# Nanobody variants against methionine--tRNA ligase

Target, methionine--tRNA ligase from Bacillota: MNEDIKIEPISEEFVDFETFSKSDFRVVKIKDCVAVPKSTKLLQFTLDDGTENERTILSGIHAYYEPEDLIGKNVIAILNLPPRKMMGIDSCGMLLSAVYNVGEEEKLHLMIVDENIPAGAKLY

Starting nanobody (VHH), numbered sequentially along the chain: QLQLVESGGGLVQAGGSLRLSCTASGSTIAMGWFRQGPGKEREFVAVIFVITGKTYYVDSVKGRFTISRDNAKNTLYLQMNSLKSEDTAVYYCAADKSARDPTTYWGKGTRVTVSS

The two are predicted to dock like this:
């Protein structure tokens, strides 16, 4: 029995497949990760998204991860969100994490996936 | 709603020390201090991450200020040593409640004045 584990209920609303399919989820590789100066929570990620260009995403997960522990990992991102300026930097997408509670303590896990998946592989 | 209450500000001579406290009304994943000097923008001072215990400081206070936290009391501290006139500011406690809450919560601030 997992009585201390608290997970958000699954949504009762359906999304149609066409709407879901507009979201561009990909495997990306973390090439670099640094803490954002003057931020209490932001990490700046430089990502290989399978293209010739590097992609920048900012994520507020510094409370859970040190930058050096993330370099080289394959993670999941949504890539087709409009760019959002955060601390003067354009963040182009969002890294996905799973979140739950054990008692009152929040747990967060970045979605780290198989190292053998090529950067830019699309999720379906 | 997360509430943050600071205390410990005051007037101190240059070279002196002061300890700020901030009590949170609930659990947090990060707590930190910012300050705002006269006519300046609010600036980051220090942060402690609750889960990892890691701390970070702005360069101008490294070696002089120490951030710490008492988990049992939900209380954040800033020990400020070797104070300088440029440390004069209103000091604000800040906290992040959870990864699911994008809001940073702020205290009302406590004034620190360093006289020469």
């Amino acid at each position: 029995m997992n009585e201390d584990i608290k997970i958000e209920p699954i949504s009762e609303e359906f999304v149609d497949f066409e709407t879901f399919s507009k979201s561009d989820f990909r495997v990306v590789k973390i090439k670099d990760c640094v803490a954002v100066p003057k931020s209490t929570k932001l990490l700046q990620f430089t990502l290989d998204d399978g293209t010739e260009n590097e992609r920048t995403i900012l994520s507020g997960i510094h409370a859970y991860y040190e930058p050096e522990d993330l370099i080289g990992k394959n993670v999941i991102a949504i890539l087709n969100l409009p760019p959002r300026k955060m601390m003067g930097i354009d963040s182009c997408g969002m890294l996905l994490s799973a979140v739950y509670n054990v008692g009152e303590e929040e747990k967060l896990h970045l979605m780290i996936v198989d190292e053998n998946i090529p950067a830019g592989a699309k999720l379906y | 709603q997360l509430q943050l209450v600071e205390s410990g500000g005051g007037l101190v001579q240059a070279g002196g020390s002061l300890r700020l406290s901030c009590t949170a009304s609930g659990s947090t994943i990060a707590m930190g201090w910012f300050r705002q000097g006269p006519g300046k923008e609010r600036e980051f001072v220090a942060v402690i991450f609750v889960i990892t215990g890691k701390t970070y400081y702005v360069d101008s206070v490294k070696g002089r200020f120490t951030i710490s936290r008492d988990n049992a009391k939900n209380t954040l501290y800033l020990q400020m040593n070797s104070l300088k006139s440029e440390d004069t500011a209103v000091y604000y406690c800040a906290a992040d409640k959870s990864a699911r809450d994008p809001t940073t919560y702020w205290g009302k601030g406590t004034r620190v004045t360093v006289s020469s």

All structures and binding outcomes described here were computed, not measured.

Candidate 1. The binder received Ala30Lys and Arg100Tyr. Ala30 had grazed target Thr40, while Arg100 had packed against target Val99, hydrogen-bonded to Asn101 and formed a salt bridge with Glu106. Predicted affinity fell sharply, and the starting design remained the current lead. No reliable binding pose emerged, and the two effects could not be separated.

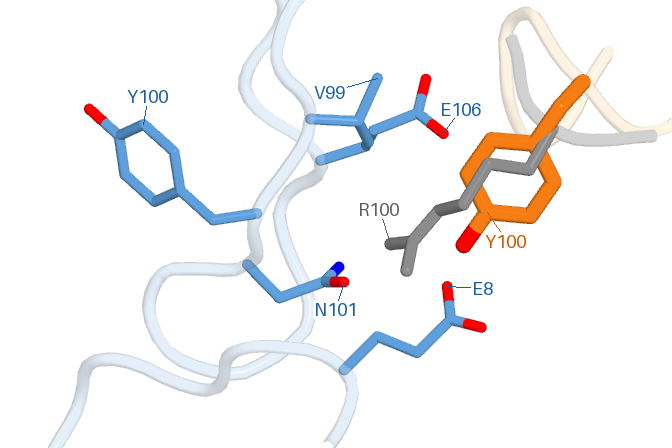
Arg100Tyr near target Val99, Asn101 and Glu106, with the old side chain gray, the new one orange and target residues blue. In every panel, a dashed line is a polar contact in that particular model; the discussion ignores those that don't recur across predictions.

Candidate 2. Phe49Leu replaced a binder ring that lay against target Thr40, His62 and Ala63. The result was a large predicted loss. The nanobody could not be placed with confidence, suggesting that a branched aliphatic side chain was a poor substitute for the flat ring.

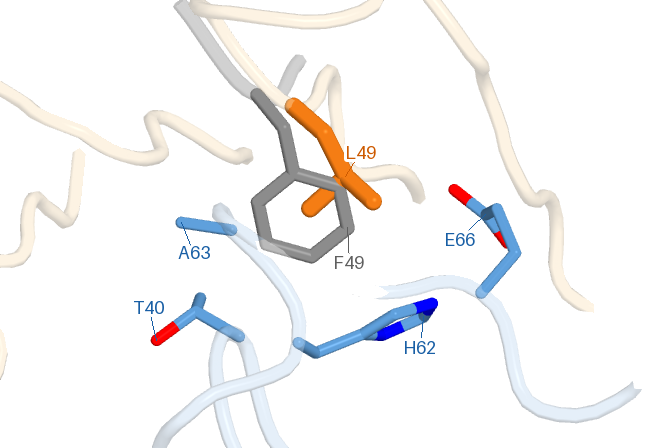
Phe49Leu beside target Thr40, His62 and Ala63.

Candidate 3. Arg100Leu removed the binder arginine that reached target Val99, Asn101 and Glu106. The change was predicted to boost binding and entered the current lead. Leucine kept only the Val99 contact, so a compact hydrophobic partner for that valine may have been worth more than arginine's polar bonds.

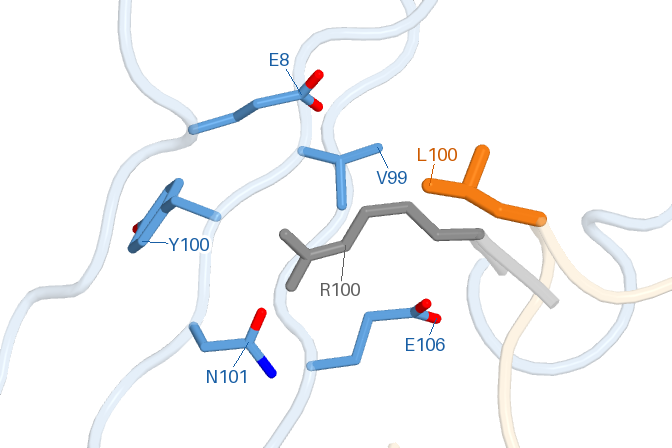
Arg100Leu with target Val99, Asn101 and Glu106.

Candidate 4. Thr103Asp altered a binder residue in marginal contact with target Lys41. Predicted affinity was essentially unchanged, and the change was not kept. Asp103 made a backbone hydrogen bond to Lys41 but no salt bridge, so its charge apparently added little.

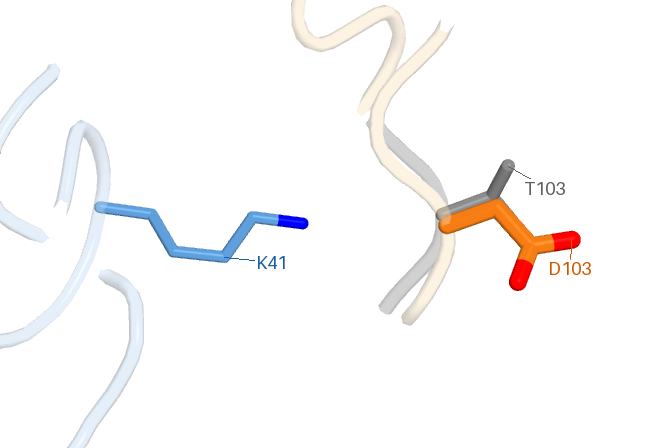
Thr103Asp next to target Lys41.

Candidate 5. Ile51Trp enlarged a binder side chain resting on target Tyr64. The modelled interaction held about steady, and Ile51 stayed. Tryptophan also rested on Tyr64, and binder Phe34 picked up target Lys38. The larger ring found no new partner, which may explain the lack of benefit.

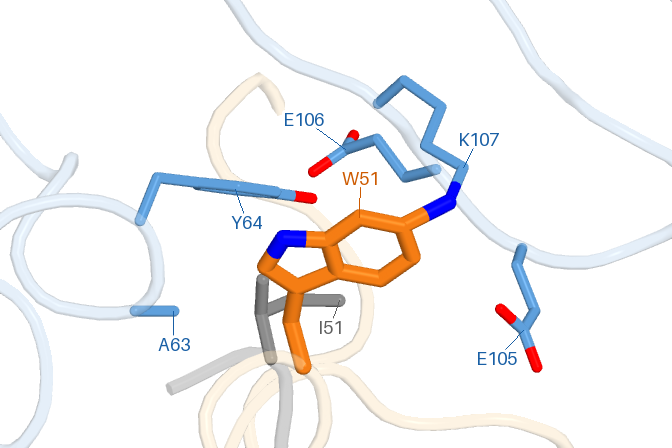
Ile51Trp near target Ala63, Tyr64 and Lys107.

Candidate 6. Phe49Asn was paired with Thr52Arg in the binder. Phe49 had covered target Thr40, His62 and Ala63, while Thr52 had only brushed Ala63, Tyr64 and Glu66. Together they were predicted to diminish binding. Both new residues hydrogen-bonded to the backbone of His62 and Ala63, and Arg52 also packed against Tyr64 and formed a salt bridge with Glu66. These additions apparently could not make up for the missing ring.

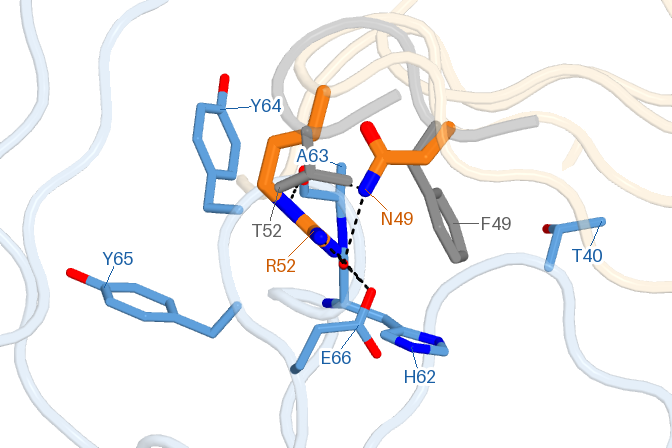
Phe49Asn and Thr52Arg with target Thr40, His62, Ala63, Tyr64 and Glu66.

Candidate 7. Asp96Val replaced a binder carboxylate that hydrogen-bonded to target Thr40 and formed a salt bridge with Lys41. The modelled interaction got weaker. Valine scarcely reached either residue, and the likely cost was the loss of an acidic partner for the hydroxyl and the positive charge.

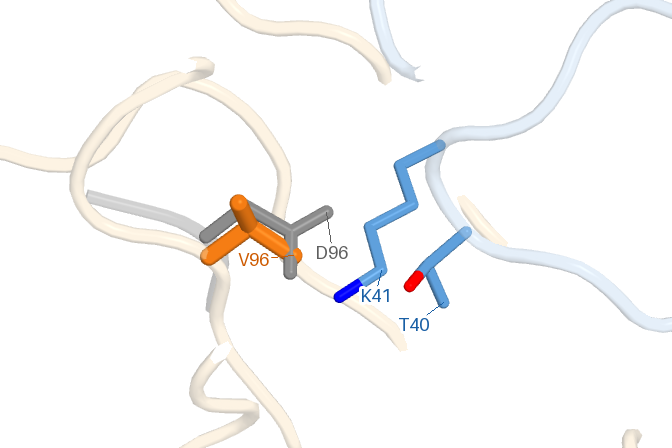
Asp96Val beside target Thr40 and Lys41.

Candidate 8. Phe49Asn was made alone, taking the binder's ring away from target Thr40, His62 and Ala63. Predicted affinity fell steeply, with no dependable pose. Since candidate 6 lost less, its Arg52 had probably offered partial compensation.

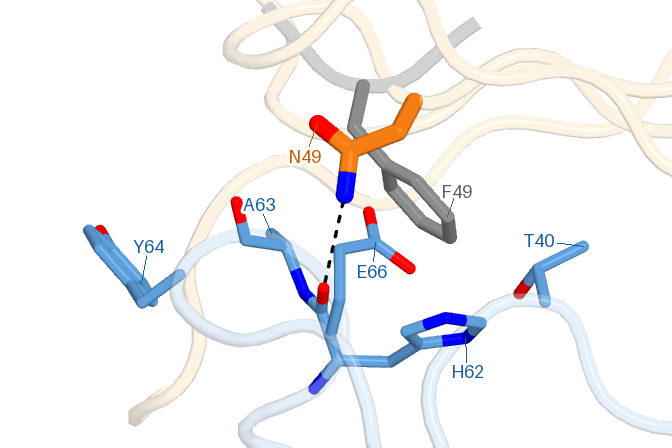
Phe49Asn near target Thr40, His62 and Ala63.

Candidate 9. The binder changes were Ile29Phe and Tyr56Arg. Ile29 had sat against target Ala63 and Tyr64, and Tyr56 had leaned on target His62 while hydrogen-bonding to Glu66. The modelled interaction got much weaker. The pose was too uncertain to explain why, and neither change was tested alone.

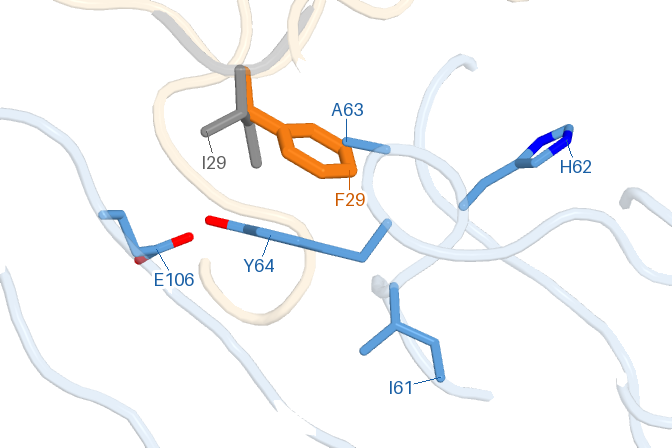
Ile29Phe, laid onto the earlier design's pose, near target His62, Ala63 and Tyr64.

Candidate 10. Thr52Tyr put a ring where the binder had lightly touched target Ala63, Tyr64 and Glu66. A predicted loss followed. Tyr52 packed against Ala63 and Tyr64, but binder Phe49 lost contact with target Thr40. The bulky ring may have shifted its neighbours, though the contacts alone did not settle the cause.

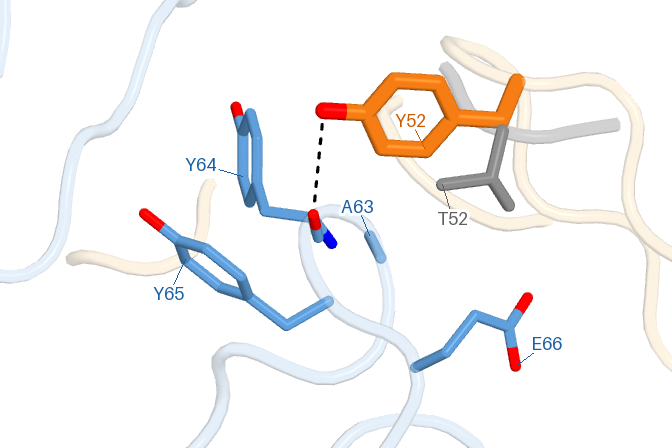
Thr52Tyr with target Ala63, Tyr64, Tyr65 and Glu66.

Candidate 11. Phe49Gly removed the binder side chain that met target Thr40, His62 and Ala63. This was predicted to diminish binding greatly. As with leucine or asparagine alone, no trustworthy pose was found, consistent with this patch needing the broad surface of a ring.

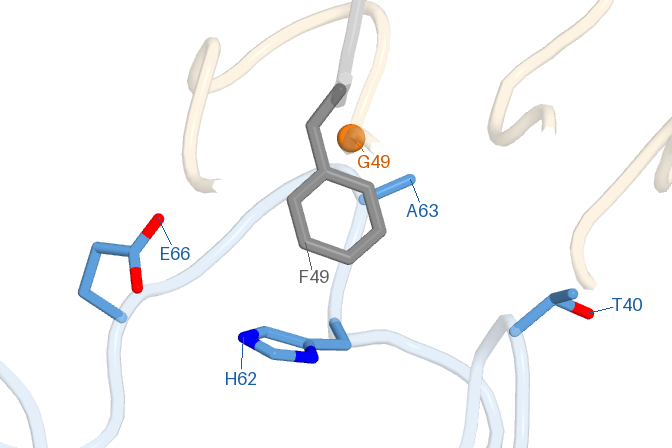
Phe49Gly beside target Thr40, His62 and Ala63.

Candidate 12. Thr52Met came with Tyr56Ala. Binder Thr52 had skimmed target Ala63, Tyr64 and Glu66, and binder Tyr56 had engaged His62 and Glu66. Predicted affinity fell. Met52 lay along the target from Ala63 to Glu66, and binder Glu41 and Lys54 gained salt bridges to target Lys38 and Glu66, respectively. However, Ala56 made no lasting contact and binder Phe49 left target Thr40. Losing the tyrosine's interactions may have outweighed the additions, although that change was not isolated.

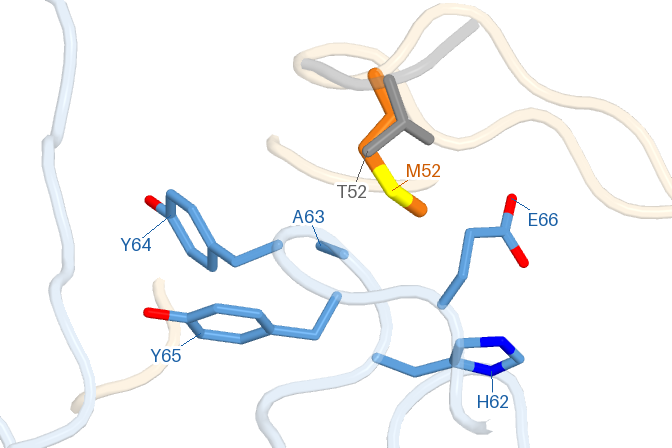
Thr52Met near target Ala63, Tyr64, Tyr65 and Glu66.

Candidate 13. Ser27Tyr and Ile51Pro were made together. Binder Ser27 had hardly reached target Glu104, and binder Ile51 had rested on target Tyr64. The pair gave a predicted gain, and both entered the current lead. Tyr27 lay against target Glu104, Glu105 and Glu106, Pro51 met Ala63 as well as Tyr64, and binder Thr52 settled onto Tyr64. The tyrosine's added surface, a loop stiffened by proline, or both could have been responsible.

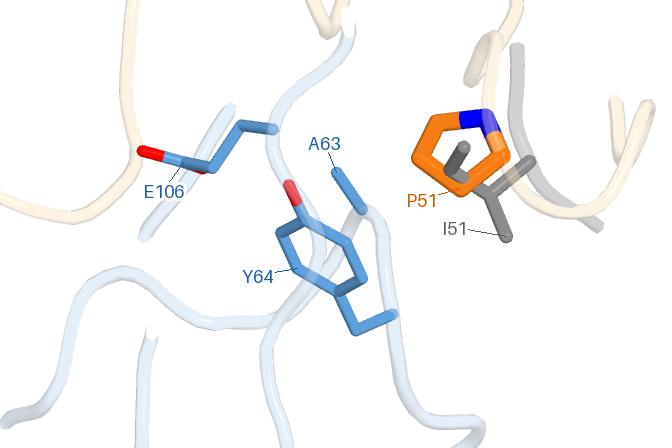
Ile51Pro with target Ala63, Tyr64 and Glu106.

Candidate 14. Pro51Tyr exchanged the binder proline that touched target Ala63 and Tyr64. The modelled interaction got weaker, so proline stayed. Tyr51 kept Tyr64 and hydrogen-bonded to target Lys107 but gave up Ala63, while binder Tyr27 and Thr52 lost their packing against Glu106 and Tyr64, respectively. Proline probably held the neighbouring residues in a better fit than the large ring allowed.

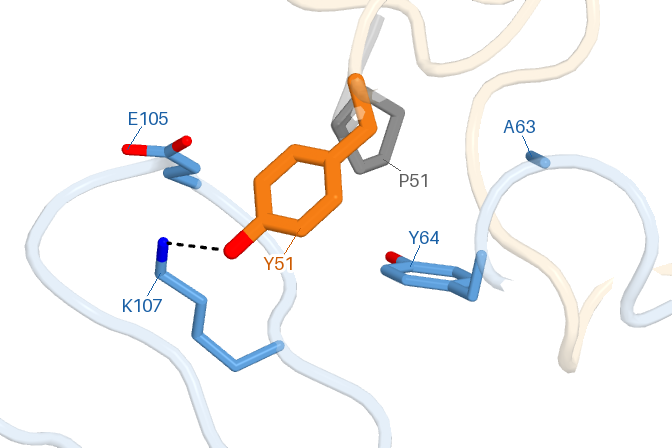
Pro51Tyr near target Ala63, Tyr64 and Lys107.

Candidate 15. Ser98His was combined with Leu100Tyr. Binder Ser98 had hydrogen-bonded to target Glu106, and binder Leu100 had contacted target Val99. The outcome was a predicted loss. Both contacts survived and Tyr100 also reached Glu106, but binder Thr104 lost its hydrogen bond to target Lys41. Two larger side chains may have displaced this loop, though neither could be blamed individually.

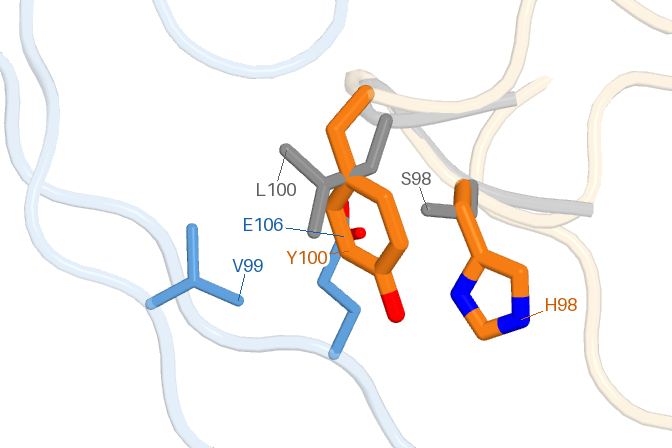
Ser98His and Leu100Tyr beside target Val99 and Glu106.

Candidate 16. Tyr56His altered the binder ring that leaned on target His62 and hydrogen-bonded to Glu66. Predicted affinity rose, and the change was kept. His56 retained the Glu66 bond without the His62 packing. Binder Phe34 gained target Lys38, while binder Tyr27 and Phe49 lost Glu106 and Thr40, respectively. A smaller hydrogen-bond donor may have suited Glu66 better, but the contacts did not clearly explain the gain.

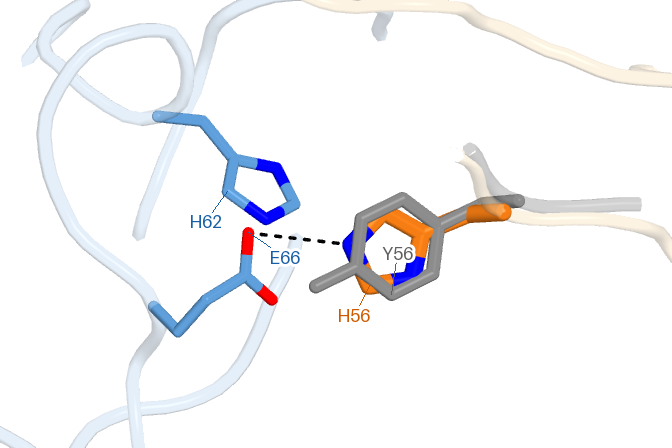
Tyr56His with target His62 and Glu66.

The best design overall was candidate 16, which carried Ser27Tyr, Ile51Pro, Tyr56His and Arg100Leu. It had a confidently modelled interface and was predicted to bind far better than the starting nanobody.

Final sequence: QLQLVESGGGLVQAGGSLRLSCTASGYTIAMGWFRQGPGKEREFVAVIFVPTGKTHYVDSVKGRFTISRDNAKNTLYLQMNSLKSEDTAVYYCAADKSALDPTTYWGKGTRVTVSS

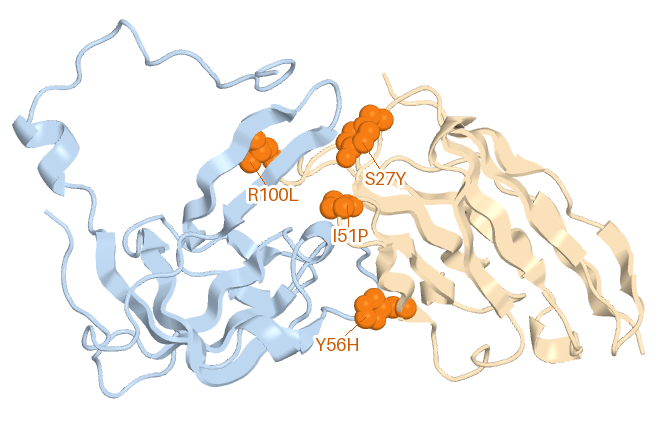
The whole final complex, with the target pale blue, the binder pale orange and side chains that differ from the start as orange spheres.

Against target His62, Ala63 and Tyr64, the predictions favored close nonpolar packing, above all from binder Phe49, accompanied by Ile29 and Pro51. At target Thr40 and Lys41 they favored an acidic residue, binder Asp96, with backbone hydrogen bonds from binder residues 101 to 103 also holding the lysine. Target Val99 was best matched by leucine at binder position 100, and target Glu66 by a hydrogen-bonding histidine at 56. Binder Tyr27 lay against target Glu105 in the final model, though its own contribution was never isolated.

The predictions disfavored smaller, nonaromatic residues at binder position 49, a nonpolar replacement for Asp96, and tyrosine in place of Pro51 or Thr52. Tyrosine at 100 and arginine or alanine at 56 also fared poorly, but were only tried alongside other changes. Several candidates added contacts and still lost predicted affinity, so preserving the fit of the main anchors appeared to matter more than touching more of the target.